User: The target is a DUF3471 domain-containing protein from Chryseobacterium, possibly just one domain of it.

Target sequence: MKNKLKPFTLLFLLASFFNLQSCDQMIDEIHKNKEEQNYVSPYRGKYTGTYTGDSTGELIINVSEKGSIEITRTSLNFSESYYTGFINASLNTTNKAPSGFMLIGNLNSKMGTWEMGSSKGNWTVKKN

Starting minibinder: SIRNELAQIITLTFAVRNAVHEAKKRGPLTKEDLRIFRKAVRIIKRMIREARKRIAPDDEQAKYMAFLAAVRAKELQDFIES

All structures and outcomes here are computed predictions, with no assay behind them.

The first trial is R46→T, at a binder helix 2 residue with no steady target contact. Should it go into affinity maturation?

Advisor: It is optional; predicted binding is about the same. The variant has no reliable pose, so this says little about the position. The starting design remains the incumbent.

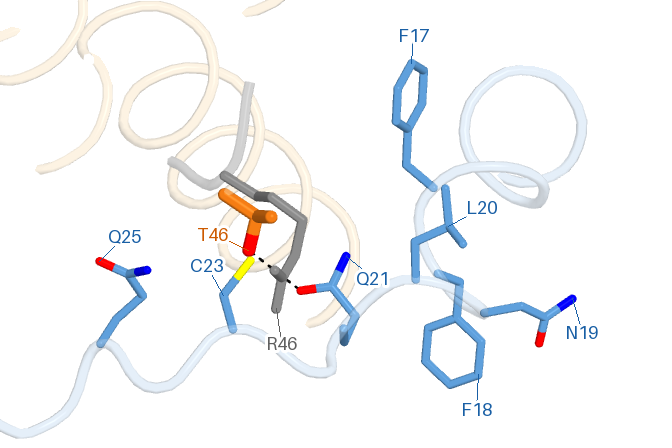
R46→T with target F17, F18, N19 and L20; close-ups show the old side chain gray, the new one orange and target residues blue. The close-ups each come from a single predicted structure, whose polar contacts are dashed; the text counts only contacts that most of the models share.

User: Binder R17, in helix 1, rests against target Y83. Does R17→M bind less or more avidly than the incumbent?

Advisor: More avidly, by prediction, and it becomes the incumbent. M17 still meets target Y83, binder F79 joins it there, and binder T11 gains a hydrogen bond to target T94. A flexible, uncharged side chain may fit better around that aromatic ring.

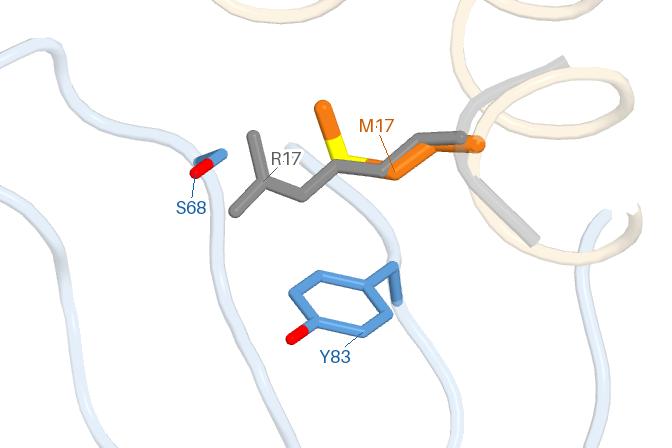
R17→M with target S68 and Y83.

User: In binder helix 1, F14 contacts target S68, Y83, T84 and G85, the A15 backbone hydrogen-bonds to target N95, and H21 touches target Y83. Might F14→N + A15→N + H21→K bind more poorly?

Advisor: Yes, much poorer binding is expected, and no dependable pose emerges. Removing both rings probably strips packing from around target Y83, though no single change can be blamed.

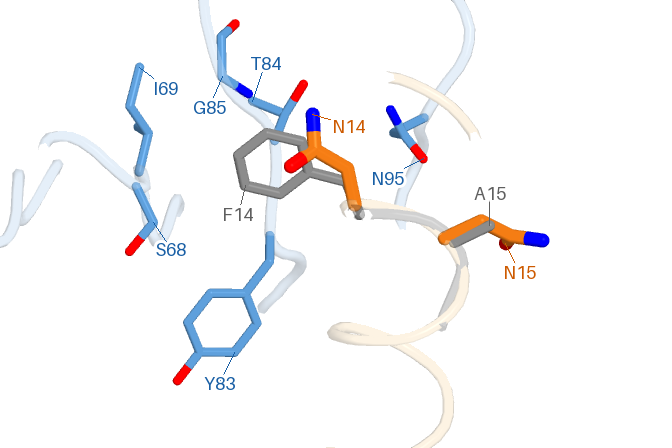
F14→N + A15→N laid onto the incumbent's pose, with target S68, Y83, T84, G85 and N95.

User: Binder V71, in helix 3, nestles against target E36, Y39 and K66. How is binding affected by V71→S?

Advisor: Very negatively in the prediction, which cannot place the variant reliably. Valine probably fits against the tyrosine ring and the carbon stems of the charged residues, a surface that small, polar serine would cover poorly.

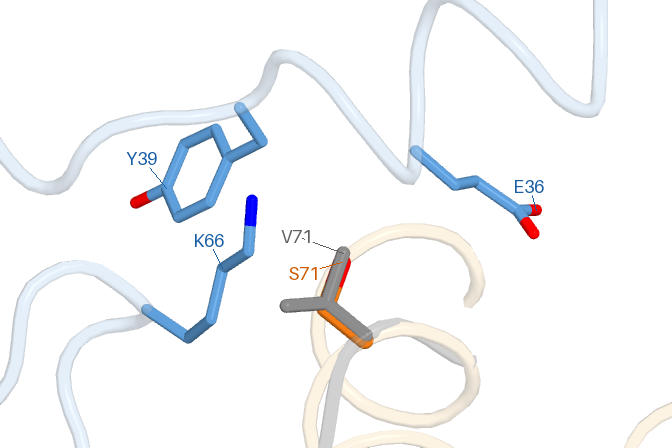
V71→S laid onto the incumbent's pose, with target E36, Y39 and K66.

User: Binder F79, in helix 3, leans on target Y83. Should F79→L go forward?

Advisor: No; it is predicted to undermine binding severely, and the pose is uncertain. Leucine is also hydrophobic, so the reach or flat face of the ring may be what matters.

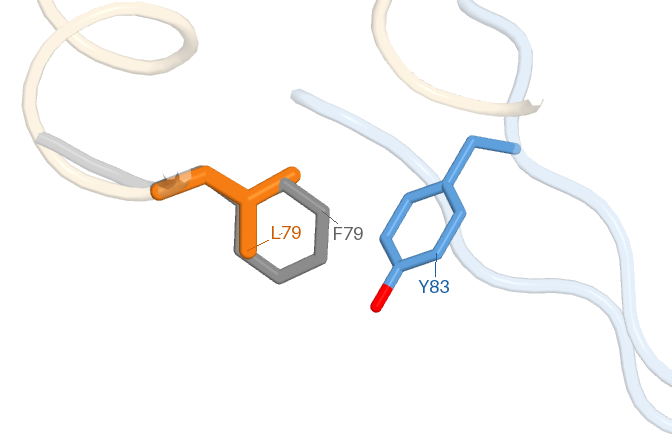
F79→L laid onto the incumbent's pose, with target Y83.

User: Binder F14 covers the patch around target T84. In helix 3, A70 touches target E36, while E75 hydrogen-bonds to target S64 and S68 and lies against K66. Does F14→M + A70→N + E75→R bind less or more avidly?

Advisor: Far less avidly, as modelled, with no settled pose. Reversing the charge beside target K66 could cause repulsion, and losing the ring could cost packing, but these effects cannot be separated.

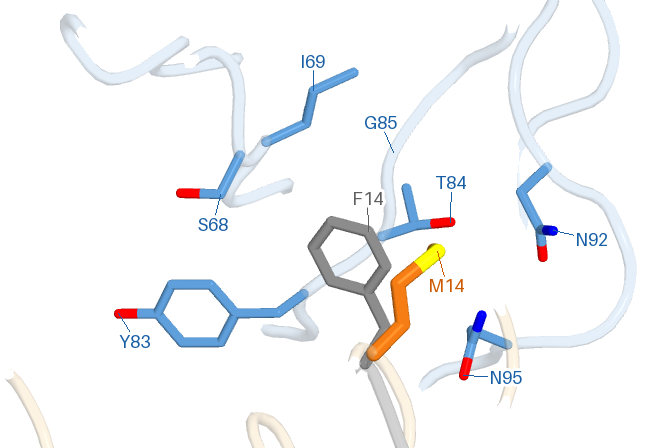
F14→M laid onto the incumbent's pose, with target S68, Y83, T84 and G85.

User: F14→Y adds just a hydroxyl to the binder ring touching target S68, Y83, T84 and G85. Might it bind more poorly?

Advisor: Yes, poorer binding is expected. Y14 keeps the other contacts but loses target Y83, and the binder shifts. Binder L68 leaves target Y39, and binder E75 touches target S68 without its former hydrogen bond. The site may lack room for the hydroxyl.

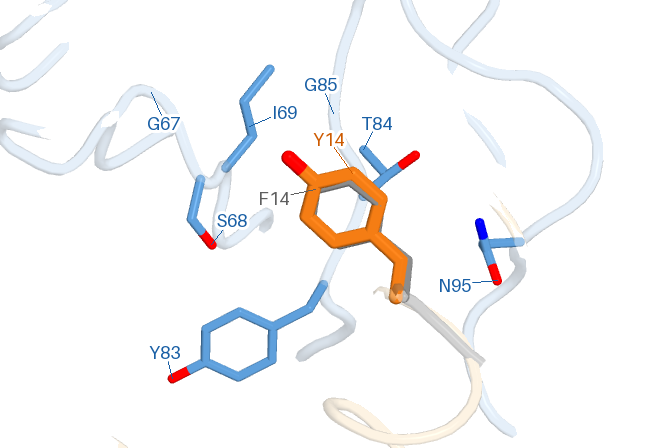
F14→Y with target S68, Y83, T84 and G85.

User: Binder N18 touches target Y83 and hydrogen-bonds to its backbone. In helix 3, L68 meets target Y39, and R72 bonds to the backbone of target K66 and G67. How is binding affected by N18→D + L68→E + R72→N?

Advisor: Predicted binding falls sharply, and no clear pose remains. Aspartate lacks asparagine's hydrogen-bond donor, glutamate puts charge at a hydrophobic contact, and asparagine lacks arginine's reach. Any of these could contribute.

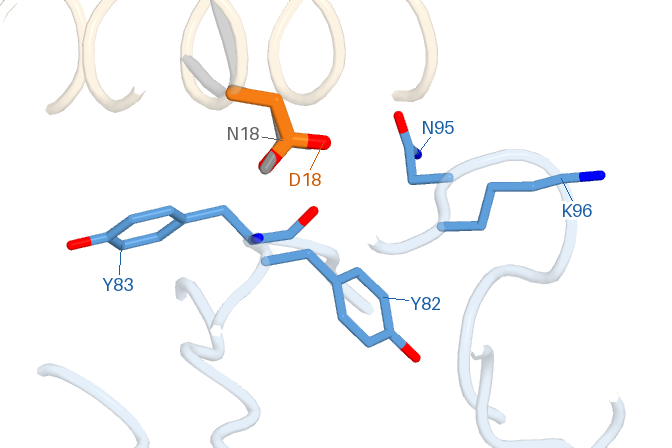
N18→D laid onto the incumbent's pose, with target Y82, Y83, N95 and K96.

User: Binder F14 sits by target Y83 through G85, E22 in helix 1 grazes target P98, and E75 bonds to target S64 and S68. Should F14→L + E22→H + E75→L go forward?

Advisor: No; computed binding is far weaker, without a trustworthy pose. Leucine supplies neither the ring at position 14 nor the hydrogen bonds at 75, a plausible but unisolated cause.

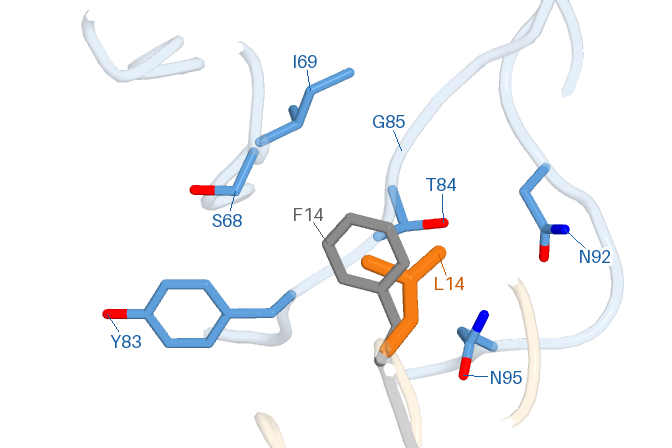
F14→L laid onto the incumbent's pose, with target S68, Y83, T84 and G85.

User: E75→Y alone replaces the binder glutamate beside target S64, K66 and S68. Is binding less or more avid?

Advisor: Much less avid, according to the prediction, and the placement is unresolved. A carboxylate can accept hydrogen bonds from both serines while complementing the lysine's charge. Bulky, neutral tyrosine probably cannot reproduce that arrangement.

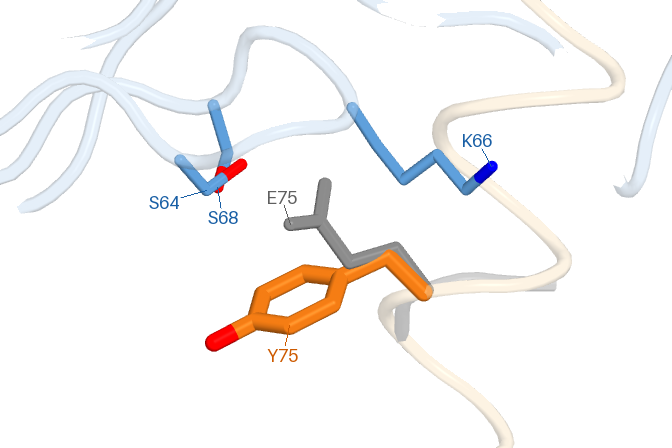
E75→Y laid onto the incumbent's pose, with target S64, K66 and S68.

User: V71→T keeps a branched binder side chain where valine meets target E36, Y39 and K66. Might it bind more poorly?

Advisor: Yes, far poorer binding is expected, again with no reliable pose. Threonine is about valine's size but swaps a methyl for a hydroxyl. Together with the serine result, this suggests the site needs a nonpolar surface.

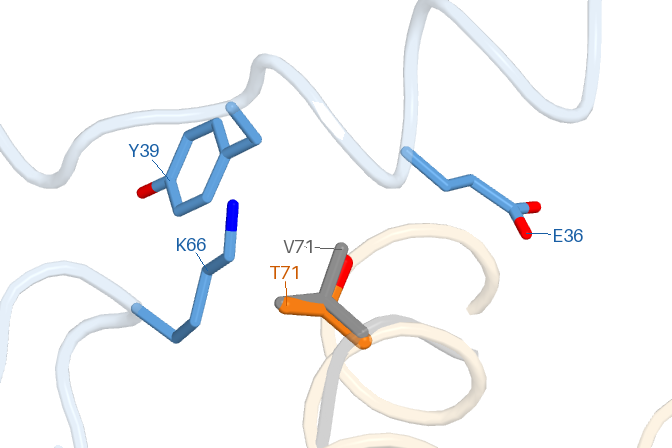
V71→T laid onto the incumbent's pose, with target E36, Y39 and K66.

User: Binder I10, in helix 1, has no consistent target contact in the incumbent. How is binding affected by I10→Q?

Advisor: Very positively, as computed, so Q10 joins M17 in the new incumbent. Q10 only brushes target I87 and N92. Binder T11 gains a backbone hydrogen bond to target N95, and binder R72 bonds to the backbone of target F86, giving up its K66 bond and G67 packing. Glutamine may suit this partly polar loop, but its faint contacts do not explain so large a gain.

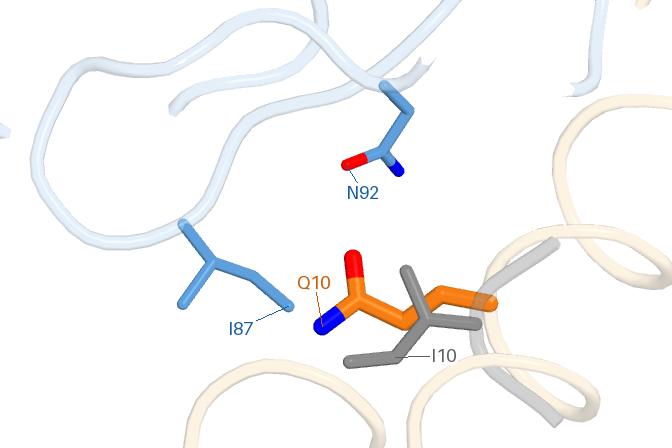
I10→Q with target I87 and N92.

User: Binder T11 hydrogen-bonds to target T94 and N95, F14 contacts target S68 and Y83 through G85, and R72 bonds to target F86. Should T11→S + F14→L + R72→H go forward?

Advisor: No; it is predicted to weaken binding greatly. In a shifted pose, S11 keeps target T94 but loses N95, and L14 trades target S68 and Y83 for N92. H72 bonds to the backbone of target K66, and binder Q61 to target N88. The lost ring is a likely contributor, though it is not isolated here.

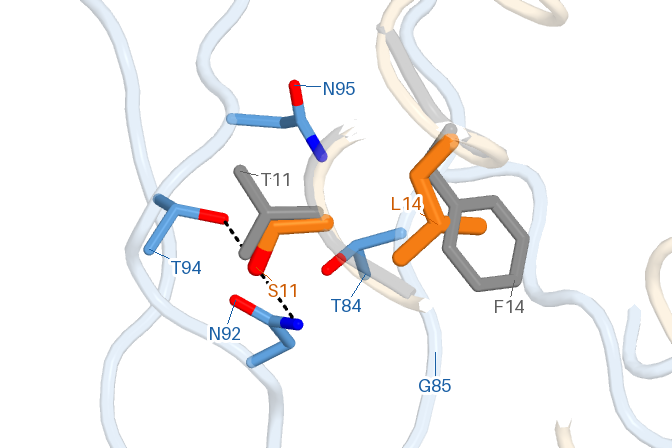
F14→L + T11→S, the old binder laid onto the new pose, with target T84, G85, N92, T94 and N95.

User: Binder H21 lies against target Y83. Does H21→Y bind less or more avidly?

Advisor: Far less avidly in the prediction. Y21 reaches target S81 as well as Y83, and binder Q10 settles on target I87. However, binder T11 exchanges its bonds to target T94 and N95 for one to N92, and binder F14 loses target S68. The larger ring may disturb how the rest of helix 1 sits.

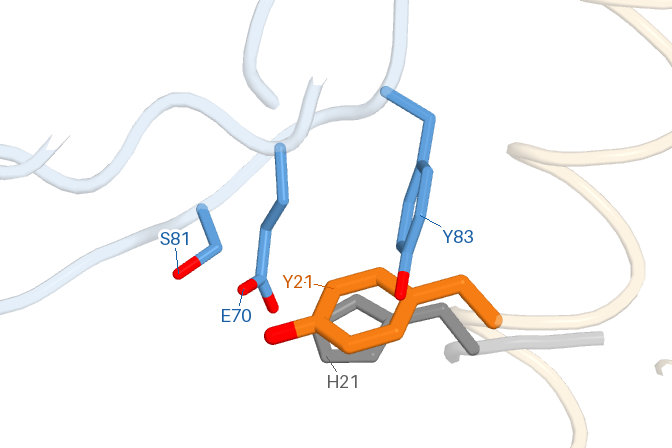
H21→Y with target E70, S81 and Y83.

User: Binder A7, in helix 1, has no stable contact, F67 in helix 3 touches target E35, E36 and Y39, and R72 bonds to the backbone of target F86. Might A7→E + F67→L + R72→H bind more poorly?

Advisor: No; it is expected to bind better, and all three changes enter the incumbent. The pose shifts, with E7 against target I87 and L67 keeping phenylalanine's partners. H72 bonds to the backbone of target K66 and touches G67 and S68. Binder Q10 gains contact with target G85, and binder T11 a bond to target N92. Both helices may sit better, but no change earns individual credit.

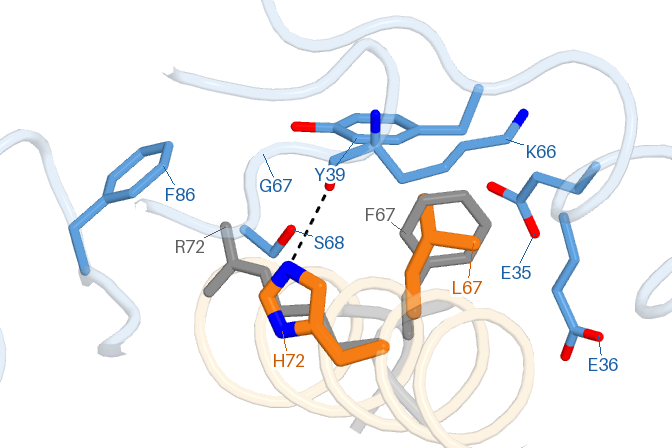
F67→L + R72→H with target E35, E36, Y39, K66, G67, S68 and F86.

User: Binder Q10 now touches target G85 and hydrogen-bonds to target N92 and the F86 backbone. How is binding affected by Q10→Y?

Advisor: Negatively, as modelled. Y10 lies along target G85 through I87 and keeps the F86 bond, but loses N92. Binder T11 loses its bonds to target T94 and N95, and binder N18 leaves target Y82, although binder A15 gains a backbone bond to target N95. Extra packing apparently cannot repay the disrupted polar network.

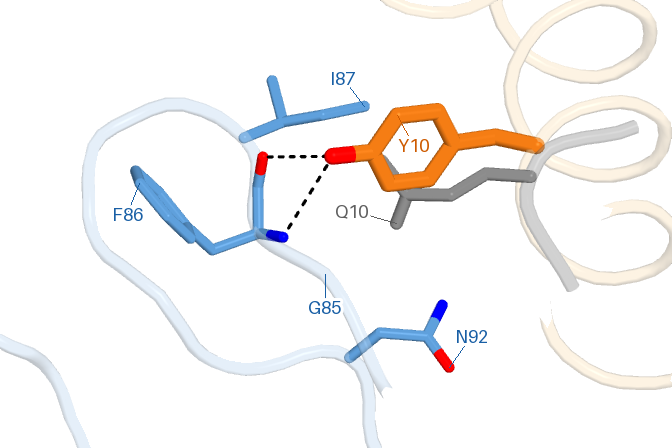
Q10→Y with target G85, F86, I87 and N92.

User: Binder F14 still spans target S68, Y83, T84 and G85. Should F14→A go forward?

Advisor: No; predicted binding drops steeply. A14 reaches only target T84, and binder Q10 loses its hold on target G85, F86 and N92. The ring seems both to fill its own site and to support neighboring contacts.

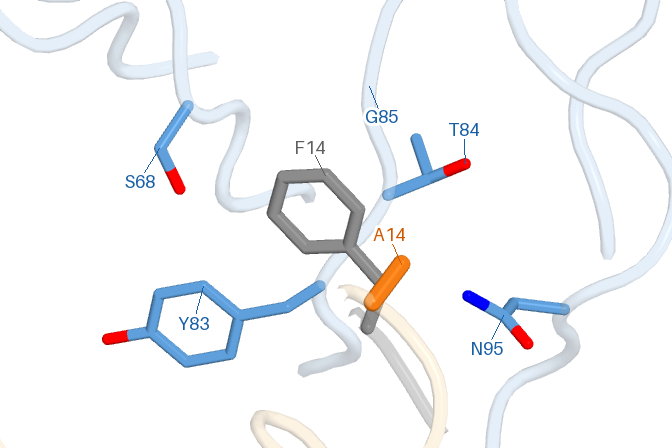
F14→A with target S68, Y83, T84, G85 and N95.

User: Which design is best overall, and what does this target want from a binder?

Advisor: The best carries A7→E + I10→Q + R17→M + F67→L + R72→H. It is predicted to bind far better than the start, with a confidently modelled interface.

Final sequence: SIRNELEQIQTLTFAVMNAVHEAKKRGPLTKEDLRIFRKAVRIIKRMIREARKRIAPDDEQAKYMALLAAVHAKELQDFIES

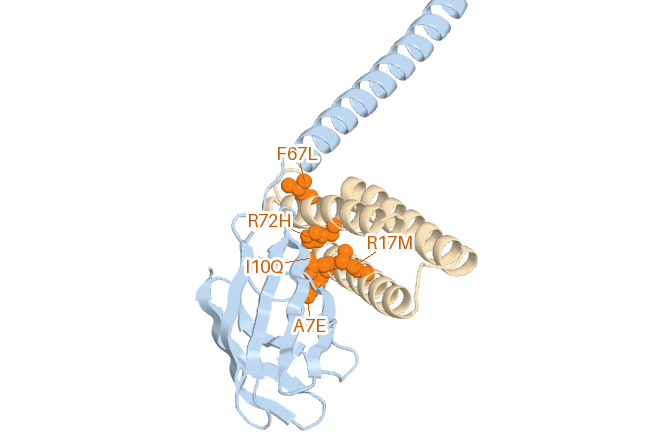
The final complex, with the target pale blue, the binder pale orange and side chains that differ from the start as orange spheres.

On binder helix 1, the predictions favor phenylalanine at 14 against target S68 and Y83 through G85, with methionine at 17 and histidine at 21 around target Y83. Glutamine at 10 supplies hydrogen bonds to the target loop at F86 and N92. Binder T11 and N18 add further bonds, though neither is changed alone.

On helix 3, they favor nonpolar valine at 71 against target E36, Y39 and K66, and glutamate at 75 for target S64 and S68. Phenylalanine is preferred to leucine at 79, although it is not among the final contacts. Binder E7, L67 and H72 are supported only as a set.

The predictions argue against shrinking or hydroxylating the ring at binder position 14, making 71 polar, or putting tyrosine at 10, 21 or 75. Added local contact can come at the cost of hydrogen bonds farther along the helix.